The binder covers a mostly helical surface of the phosphate transport regulator from Desulfovibrionaceae, of which the sequence below may be a single domain. Greasy side chains make up much of this surface, with acidic and basic residues set among them. The structures and outcomes on this page alike come from a prediction model, and no experiment has tested them.

Target sequence: MIVIDGQQSGHSIGNFANLEQLLVKVMDDETLGNRIVTDVLVNEEAFSEIYPHQAEDIGVRDIKSVEIRTVGVTEMAANIVEELFKVQKVMYAGSRQIAELFRQADDAEALELYQDLIDVTRDFMAMVGVLRDEFSMTDSEYLSQRMEELSELFSEIMEVVENQDWILLSDLLEYEFVPALEKWQAVLTGIRSDIAARVKG

Starting binder, a minibinder of 74 residues: MSQKELMARVAAALKLQRKAFEYDEKIEAGTLTDEERAELKELIEEIKEARNKAFPLKGSSQEELVRIINNIKN

Co-folded model of the target and the binder:
């Protein structure tokens, strides 16, 4: 039995060779529209397609039930924005910590944290990009200004890292990146408001 | 990759990231148990896999970040 958000699907489990085929068909179903799958339960247990569990490896004979839970795109975006607020705080605190470690000549520890900061910042910006594109926020002058600021900053940071100038990197993080991050509170607030307005639309 | 599929992959990565953030206070206080440390290590690998599914073509993280920033700017 295949259930989607508490409603029985017209699809039969026996029509598929494995879980992957089932999920692809269900996700392509026109009735999902602007909804995103958030949870899949196979035989009443949560399923995650990460090593070692791949959907294509679960054959139809091992599937007795599939429950799929979805959320609207706008609701998911609101959840994403709330997580971005939390991530921004981590980036802020991490940037200051890294700058202090470089100034103390604890370069090895500073560089480990710097790599974590870059990974988190990449995820943060990728999520902002998805939100910008999904909700057509290309007209925001404030967002554009913040993106230009970051583009210039990270071009300089990339050169500084290549030159291994850790004192200059420390200065860039504390005196340019940290103040830029403070401005991102207003950016995220604006994104949250724009998403909330779309719920009424 | 479809927009719906991209949003689903981003949402999956976000959900895993939320779970990792729950460890932050214990990490800062130094109170993680050995089991929690193992769970967090496995969770970090799950996050890496989810990110790779959402954003599969990567140079270095820094090069990718610069490209993402420039794409959003435009």
């Amino acid at each position: 039995m295949i259930v989607i958000d508490g409603q029985q699907s017209g699809h039969s489990i026996g029509n598929f060779a494995n879980l992957e085929q089932l999920l692809v068909k269900v996700m392509d179903d026109e009735t999902l529209g602007n909804r995103i799958v958030t949870d899949v339960l196979v035989n009443e247990e949560a399923f995650s397609e990460i090593y070692p569990h791949q959907a294509e490896d679960i054959g139809v004979r091992d599937i007795k039930s599939v429950e799929i839970r979805t959320v609207g795109v706008t609701e998911m975006a609101a959840n994403i924005v709330e997580e971005l607020f939390k991530v921004q705080k981590v980036m802020y605190a991490g940037s200051r910590q890294i700058a202090e470690l470089f100034r103390q000549a604890d370069d090895a520890e500073a560089l480990e944290l710097y790599q974590d900061l870059i990974d988190v910042t990449r995820d943060f910006m990728a999520m902002v990009g998805v939100l910008r594109d999904e909700f057509s926020m290309t007209d925001s002058e404030y967002l554009s200004q913040r993106m230009e600021e970051l583009s210039e900053l990270f071009s300089e940071i990339m050169e500084v890292v290549e030159n291994q100038d850790w004192i200059l990197l420390s200065d860039l993080l504390e005196y340019e990146f940290v103040p830029a991050l403070e401005k991102w509170q207003a950016v995220l607030t604006g994104i949250r408001s724009d998403i909330a307005a779309r719920v009424k639309g | 990759m479809s927009q719906k599929e991209l949003m689903a992959r981003v949402a999956a990565a976000l959900k895993l990231q939320r779970k990792a953030f729950e460890y932050d206070e214990k990490i800062e206080a130094g109170t993680l148990t050995d089991e929690e440390r193992a769970e967090l290590k496995e969770l970090i690998e799950e996050i890496k896999e989810a990110r790779n599914k959402a954003f599969p073509l990567k140079g270095s993280s820094q090069e990718e970040l610069v490209r993402i920033i420039n794409n959003i700017k435009n």

The starting binder used two helices for most of its contacts. In helix 1, Leu6, Met7, Ala11, Leu14 and Phe21 lay against target residues such as Val73, Met76, Ile80, Val87 and Val130, while Arg18 formed a salt bridge with the target's Glu83. In helix 3, Leu65, Ile68, Ile69 and Ile72 covered a greasy patch that included the target's Met125, Met147 and Phe154. Helix 2 added a salt bridge from Arg51 to the target's Asp123. Below, "the template" means the best design so far, to which each new set of changes was made; the starting binder was the first template.

Design 1: L6H, L14K, R51F, F55L

This combination was predicted to bind far more weakly than the template, which stayed in place. Leu6 had rested on the target's Val130, Leu14 on Ile80, Glu83 and Met127, and Phe55 on Ala126, while Arg51 paired with Asp123. The model found no dependable placement for the new binder. Two greasy contacts had become polar and a salt bridge partner had been removed, which probably hurt, but the changes cannot be separated.

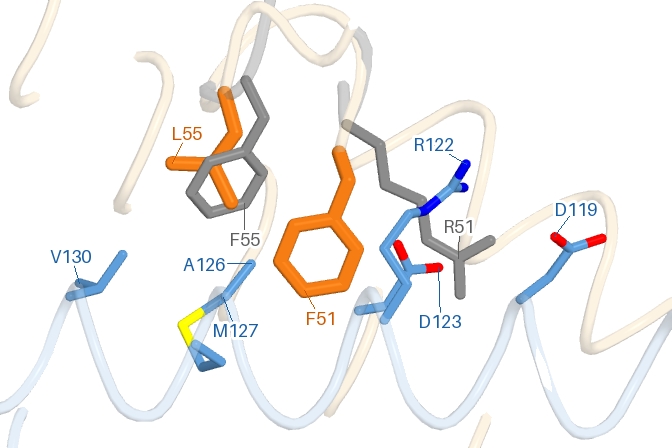
Close-up of R51F and F55L near the target's Asp119, Arg122, Asp123, Ala126, Met127 and Val130, with the old side chains in gray, the new ones in orange and the target's residues in blue. These views use one predicted model apiece and draw its polar contacts as dashes; some don't hold up in repeat predictions, and the text doesn't count them.

Design 2: D24R

On its own, this change was computed to be strongly unfavorable, and the template was kept. Asp24, in helix 1, had only brushed the target's Val90. With arginine there, the binder no longer had a trustworthy predicted position. So slight a contact does not explain so large a loss.

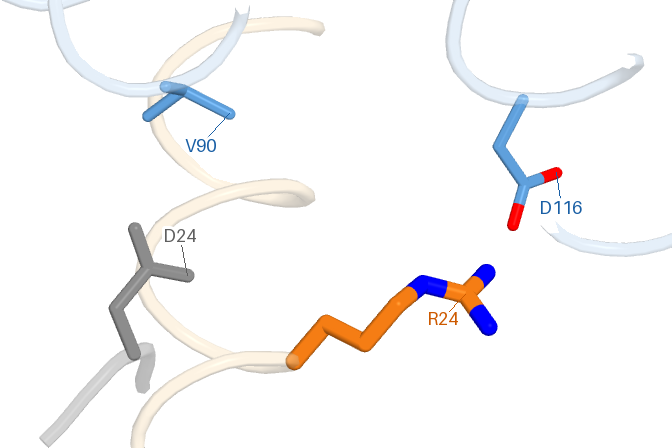
Close-up of D24R, laid onto the earlier pose, with the target's Val90 and Asp116.

Design 3: Q17S, E28S

The pair was predicted to bind more tightly and became the new template. Gln17 had been at the fringe of the target's Asp123; Ser17 hydrogen-bonded to that residue and rested on Val120. Glu28 had no steady partner, whereas Ser28 hydrogen-bonded to the target's Glu109. Replacing an acid with a small neutral side chain beside Glu109 plausibly helped, though the two changes were not tested apart. Some contacts elsewhere were lost, including Phe21 against the target's Val87.

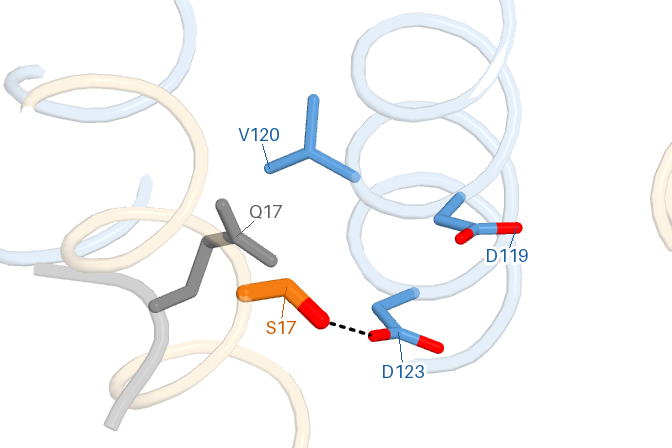
Close-up of Q17S, with the old binder laid onto the new pose, near the target's Asp119, Val120 and Asp123.

Design 4: I72W

This single change was predicted to weaken binding greatly, so it was not carried forward. Ile72, in helix 3, had nestled against the target's Met125, Val128, Gly129, Arg132 and Met147, and its backbone hydrogen-bonded to Arg132. The tryptophan version gave no reliable arrangement. Tryptophan is greasy too, so its much larger size is the likelier problem.

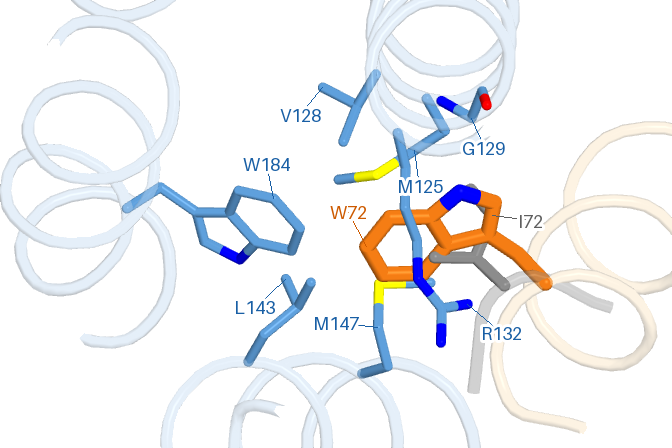
Close-up of I72W with the target's Met125, Val128, Gly129, Arg132, Leu143, Met147 and Trp184.

Design 5: D24R

Made this time on the template with Ser17 and Ser28, the change was again computed to be unfavorable, though less severely, and the template stood. Asp24 had been close to the target's Asp116, a like charge. Arg24 instead touched Ile36 and Val73 and formed a salt bridge with the target's Glu134, in a different overall pose. The new salt bridge apparently did not make up for that rearrangement.

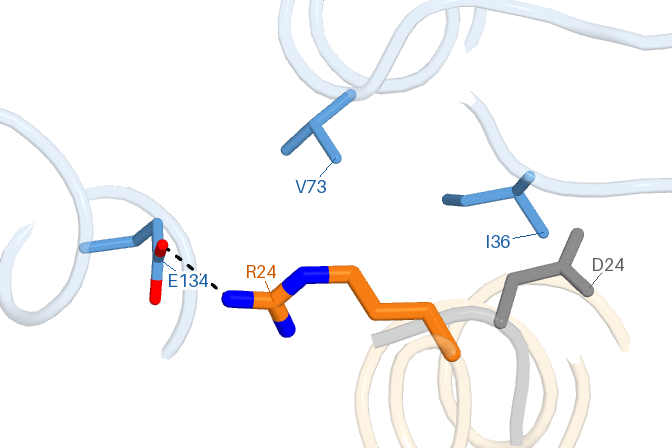
Close-up of D24R, with the old binder laid onto the new pose, near the target's Ile36, Val73 and Glu134.

Design 6: Q3Y, K73T

Together these changes were predicted to make binding much weaker, and neither was kept. Gln3, near the start of helix 1, had only grazed the target's Val130, Asp133 and Glu134. Lys73, near the end of helix 3, did more: it lay on Met147, formed a salt bridge with Glu148 and hydrogen-bonded to Ser151. The model could not place the new version dependably. Threonine cannot supply lysine's positive charge, a likely part of the loss, but the effect of Q3Y remains unknown.

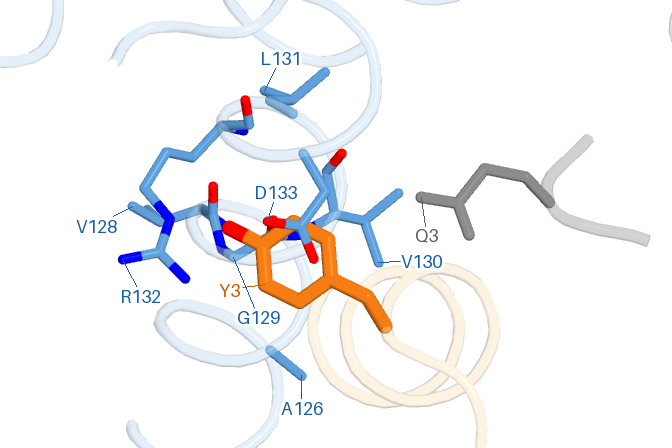
Close-up of Q3Y, laid onto the earlier pose, with the target's Ala126, Val128, Gly129, Val130, Leu131, Arg132 and Asp133.

Design 7: S17Y, L65D

A large loss was predicted for this pair, and the template was unchanged. Ser17 had hydrogen-bonded to the target's Asp123 and rested on Val120. Leu65 had been buried against Ile118, Thr121, Arg122, Met125 and Phe154. No credible binding position emerged after the changes. Placing a charged aspartate among greasy neighbors probably contributed, but the bulkier Tyr17 may have as well.

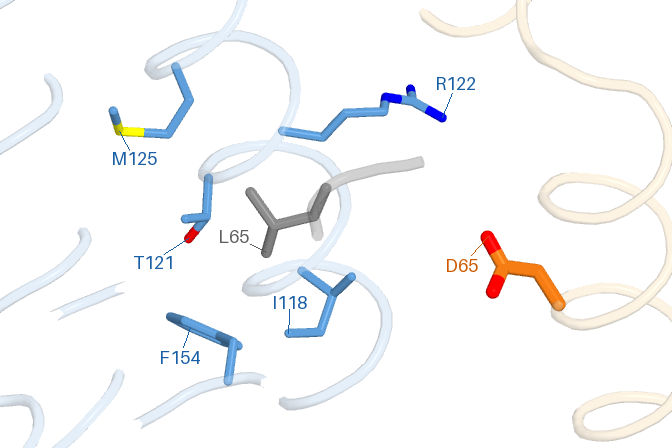
Close-up of L65D, laid onto the earlier pose, with the target's Ile118, Thr121, Arg122, Met125 and Phe154.

Design 8: S60D

This change was computed to be favorable and was carried forward. Residue 60 is in the loop before helix 3 and had no steady contact with the target as either serine or aspartate. Small shifts appeared elsewhere: Arg18 gained contact with the target's Val90, while Gln62 lost its hydrogen bond to Tyr114. These gains and losses do not clearly account for the improvement.

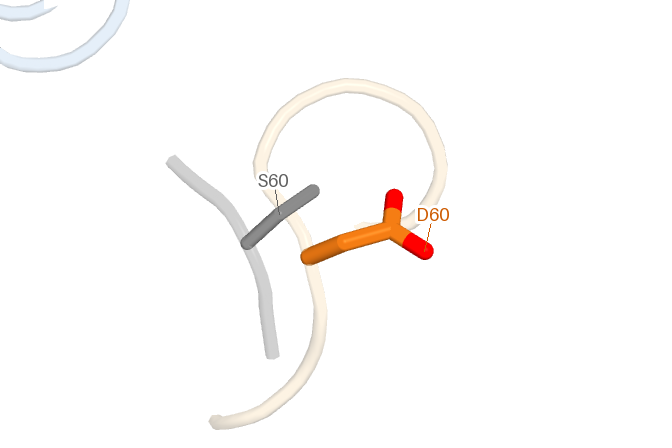
Close-up of S60D in the binder's loop, with no target residue close enough to be drawn.

Design 9: A50V, D60S

This version was predicted to bind far more weakly, and Ala50 and Asp60 were retained. Ala50, in helix 2, had just reached the target's Ile50; Val50 had no steady contact. The salt bridge between the binder's Lys48 and the target's Asp116 also disappeared. D60S only reversed the previous gain, so the larger drop suggests that A50V, alone or in combination, did harm.

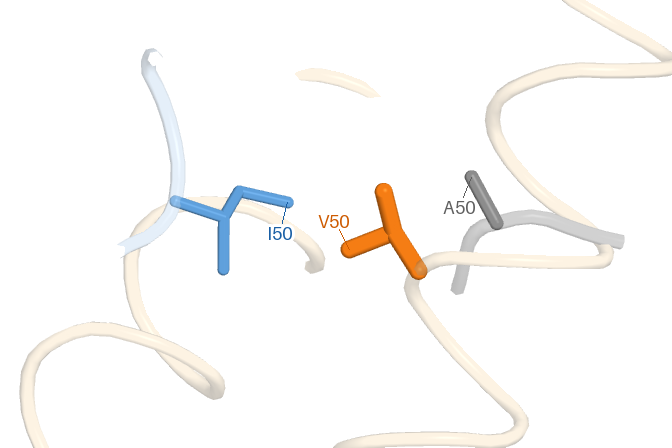
Close-up of A50V near the target's Ile50.

Design 10: A20V, D24T, L65E, I68Y

The set was computed to be highly unfavorable, leaving the template as it was. Ala20 had been at the edge of the target's Asp116, and Asp24 was close to both Glu112 and Asp116. Leu65 had covered Met125 and Phe154, with Ile68 on Met125 and Ala126. The predicted complex lost its definition. A charged glutamate in Leu65's greasy setting is a likely contributor, though the other changes may share the blame.

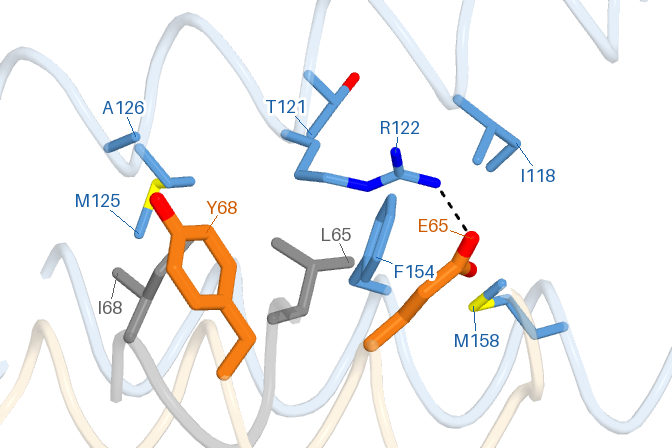
Close-up of L65E and I68Y with the target's Ile118, Thr121, Arg122, Met125, Ala126, Phe154 and Met158.

Design 11: L14D, D24N, K53P, E64Q

Binding was predicted to be much weaker with these changes, and none was adopted. Leu14 had been held among the target's Glu83, Leu84, Val87, Asp123, Phe124 and Met127. Lys53 had touched the target's His53, and Glu64 its Arg122. No settled complex was predicted. Aspartate at position 14 would put a negative charge near Glu83 and Asp123, a probable source of repulsion, but its share cannot be isolated.

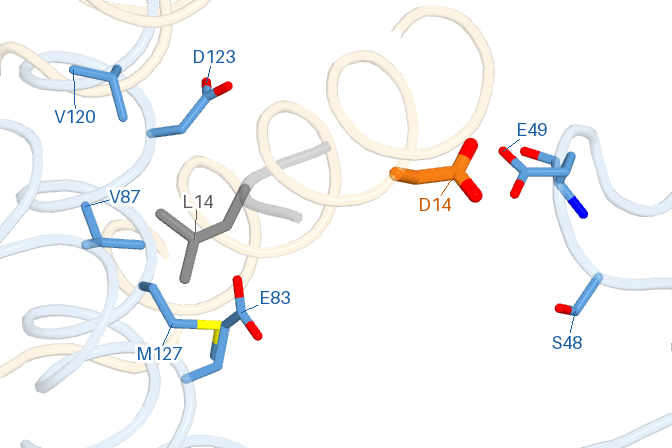
Close-up of L14D, laid onto the earlier pose, with the target's Ser48, Glu49, Glu83, Val87, Val120, Asp123 and Met127.

Design 12: F21N, F55Y

The outcome was a large predicted loss, and both phenylalanines stayed. Phe21 had filled a broad contact with the target's Val90, Gly94, Leu113, Asp116, Leu117 and Val120, whereas Phe55 only skirted Asp123. The model gave the changed binder no secure position. Asparagine is smaller and polar, so it probably could not replace Phe21's greasy surface; F55Y was not tested separately.

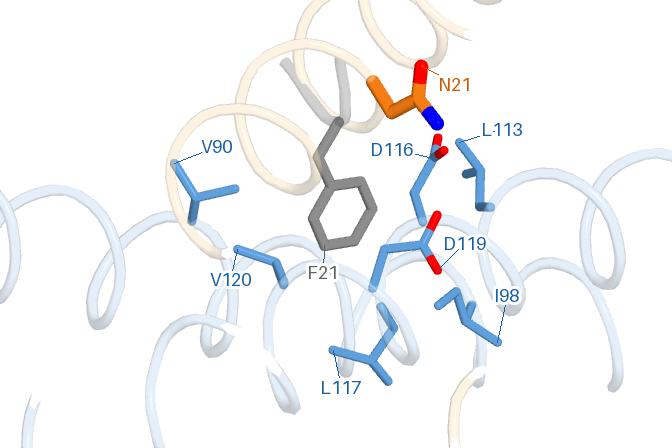
Close-up of F21N, laid onto the earlier pose, with the target's Val90, Ile98, Leu113, Asp116, Leu117, Asp119 and Val120.

Design 13: F21L, D24R, Q62D, I68V

This group was also computed to be strongly unfavorable, and the template remained. Leu21 kept most of Phe21's contacts but lost the target's Gly94. Arg24 gained a salt bridge with Glu112, yet Asp62 lost contact with Met158 and Val68 lost Met125 and Ala126. The pose shifted as well. The smaller greasy side chains may have covered the surface less fully, but no one change can be held responsible.

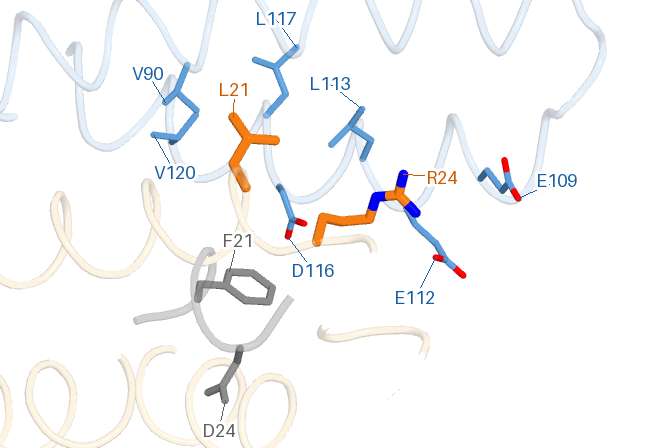
Close-up of F21L and D24R, with the old binder laid onto the new pose, near the target's Val90, Glu109, Glu112, Leu113, Asp116, Leu117 and Val120.

Design 14: S28D, R51T

A much weaker complex was predicted, so Ser28 and Arg51 were kept. Ser28 had hydrogen-bonded to the target's Gln97 and Glu109, and Arg51 had formed a salt bridge with Asp119. Their replacements left the binder without a believable placement. An acid near Glu109 and the loss of arginine's positive charge both look unfavorable, but their effects were not separated.

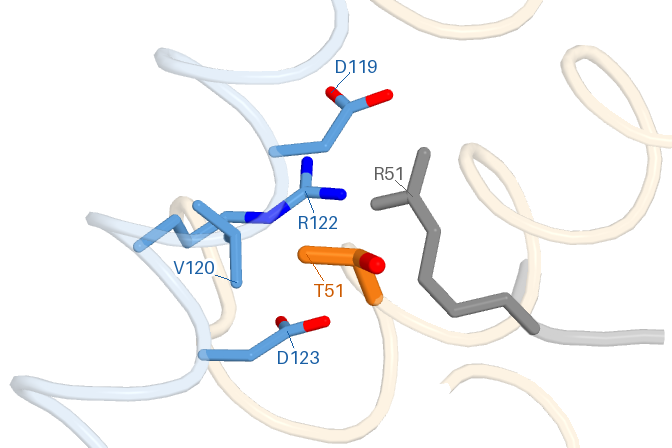
Close-up of R51T, laid onto the earlier pose, with the target's Asp119, Val120, Arg122 and Asp123.

Design 15: R18H

Alone, this change was predicted to weaken binding severely, and it was dropped. Arg18 had stretched over the target's Glu83, Lys86, Val87 and Val90, with a salt bridge to Glu83. Histidine yielded no dependable pose. It is shorter and usually carries less positive charge, so it was probably a poor substitute, even though Arg18 also sat near the like-charged Lys86.

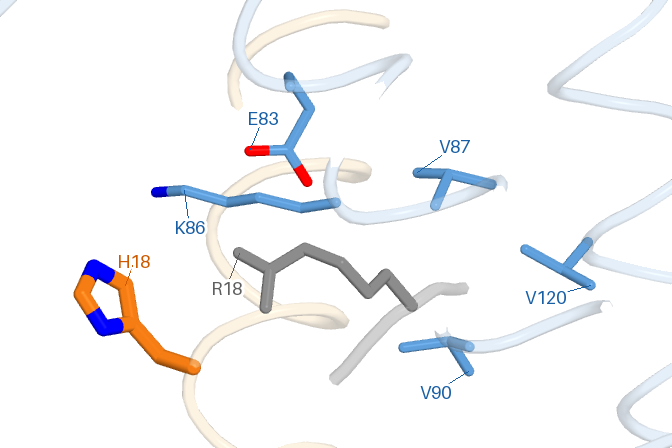
Close-up of R18H, laid onto the earlier pose, with the target's Glu83, Lys86, Val87, Val90 and Val120.

Design 16: E25L, K26L, L43I, F55L

This combination was predicted to bind more tightly, and all its changes entered the template. Glu25's side chain had hydrogen-bonded to the backbone of the target's Gly94; Leu25 instead lay against Gly94, Gln97 and Leu113. Residues 26 and 43 had no steady target contact before or after, and Leu55 lost Phe55's marginal touch on Asp123. Greasy contact by Leu25 may have helped, but the gain belongs to the set.

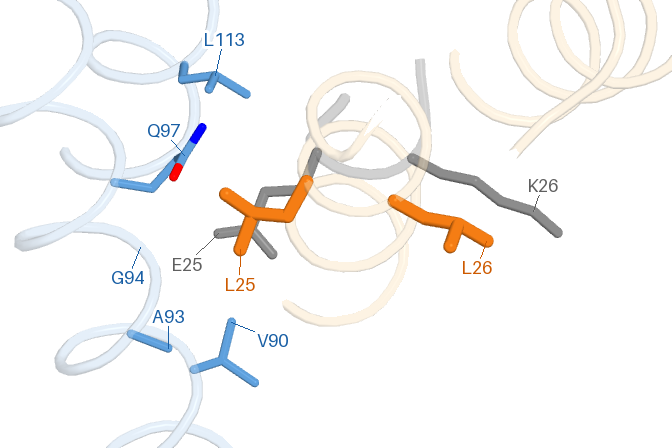
Close-up of E25L and K26L with the target's Val90, Ala93, Gly94, Gln97 and Leu113.

Design 17: L14M, K73Y

The pair was computed to be unfavorable, by a plain rather than large margin, and was not kept. Met14 retained most of Leu14's surroundings but lost the target's Phe124. Tyr73 hydrogen-bonded to the backbone of Met125, but Lys73's salt bridge with Glu148 and hydrogen bond to Ser151 were gone. Losing that charge pairing may have mattered. Ser61 also lost its hydrogen bonds to the target's Asp119 and Arg122.

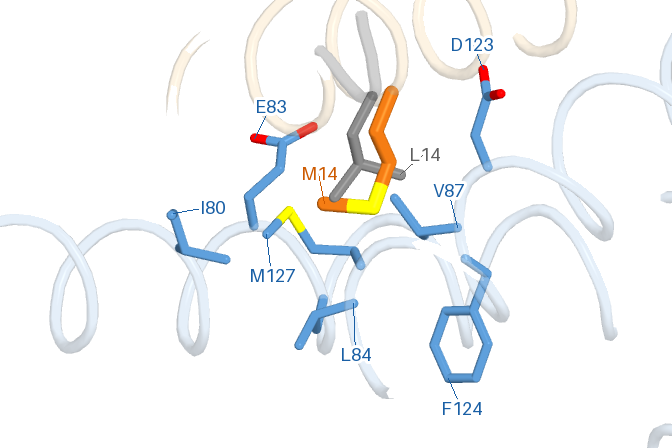
Close-up of L14M with the target's Ile80, Glu83, Leu84, Val87, Asp123, Phe124 and Met127.

Design 18: L57F, L65I

These changes were predicted to bind more weakly, again by a plain margin, so the template held. Phe57 gained contact with the target's Ala126, whereas Leu57 had only skimmed Arg122. Ile65 stayed on Thr121, Arg122 and Phe154 but lost Met125. Gln62 also lost its hydrogen bond to Tyr114. The differently shaped Ile65 may have fitted less well, although L57F could have contributed.

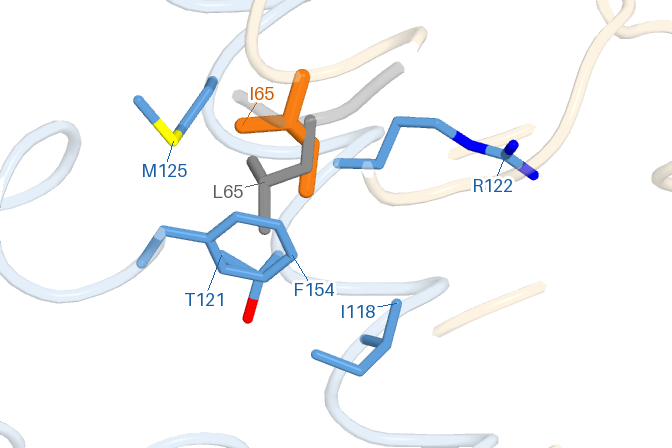
Close-up of L65I with the target's Ile118, Thr121, Arg122, Met125 and Phe154.

The best design overall

The template left after these comparisons was the product of design 16. It combined Q17S, E28S, S60D, E25L, K26L, L43I and F55L, and was predicted to bind far more tightly than the starting binder.

Final binder sequence: MSQKELMARVAAALKLSRKAFEYDLLISAGTLTDEERAELKEIIEEIKEARNKALPLKGDSQEELVRIINNIKN

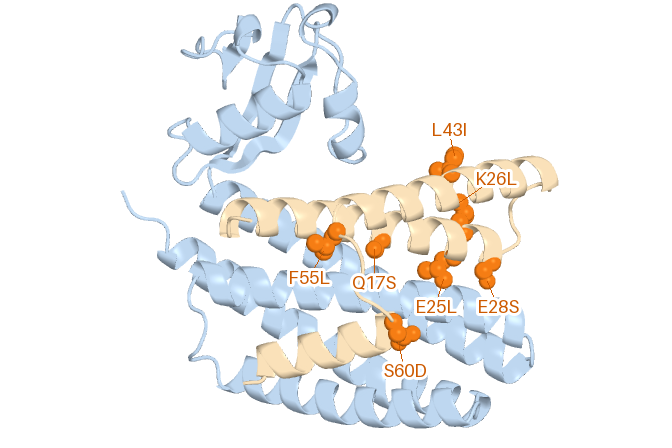
The whole final complex, with the target in pale blue, the binder in pale orange and the side chains that differ from the start as orange spheres.

What this target wants from a binder

The predictions favored a greasy face on helix 1, with Leu6, Met7, Val10, Leu14, Phe21 and Leu25 against the target. Lysine, aspartate and even methionine at position 14 all appeared in weaker combinations, as did asparagine and leucine at 21. Arg18 should be kept to pair with the target's Glu83; histidine failed there on its own. Small, neutral serines suited positions 17 and 28, close to acidic target residues.

On helix 3, Leu65, Ile68, Ile69 and Ile72 formed the second greasy face. Acids at 65 accompanied large losses, and isoleucine a plainer one, always alongside other changes. Tryptophan at 72 was unfavorable by itself. Lys73 paired with the target's Glu148, and neither threonine nor tyrosine kept that charge. On helix 2, Lys41, Lys48 and Arg51 faced acidic target residues, so positive side chains there look worth keeping.

Charge matching was not a sufficient guide. D24R lost twice alone and once in company, although Asp24 sat near the target's acids. S60D, in contrast, helped without touching the target. The predictions therefore favor preserving the two greasy faces and their charged partners, avoiding acids or excess bulk within them, and testing combined changes singly before drawing firm lessons.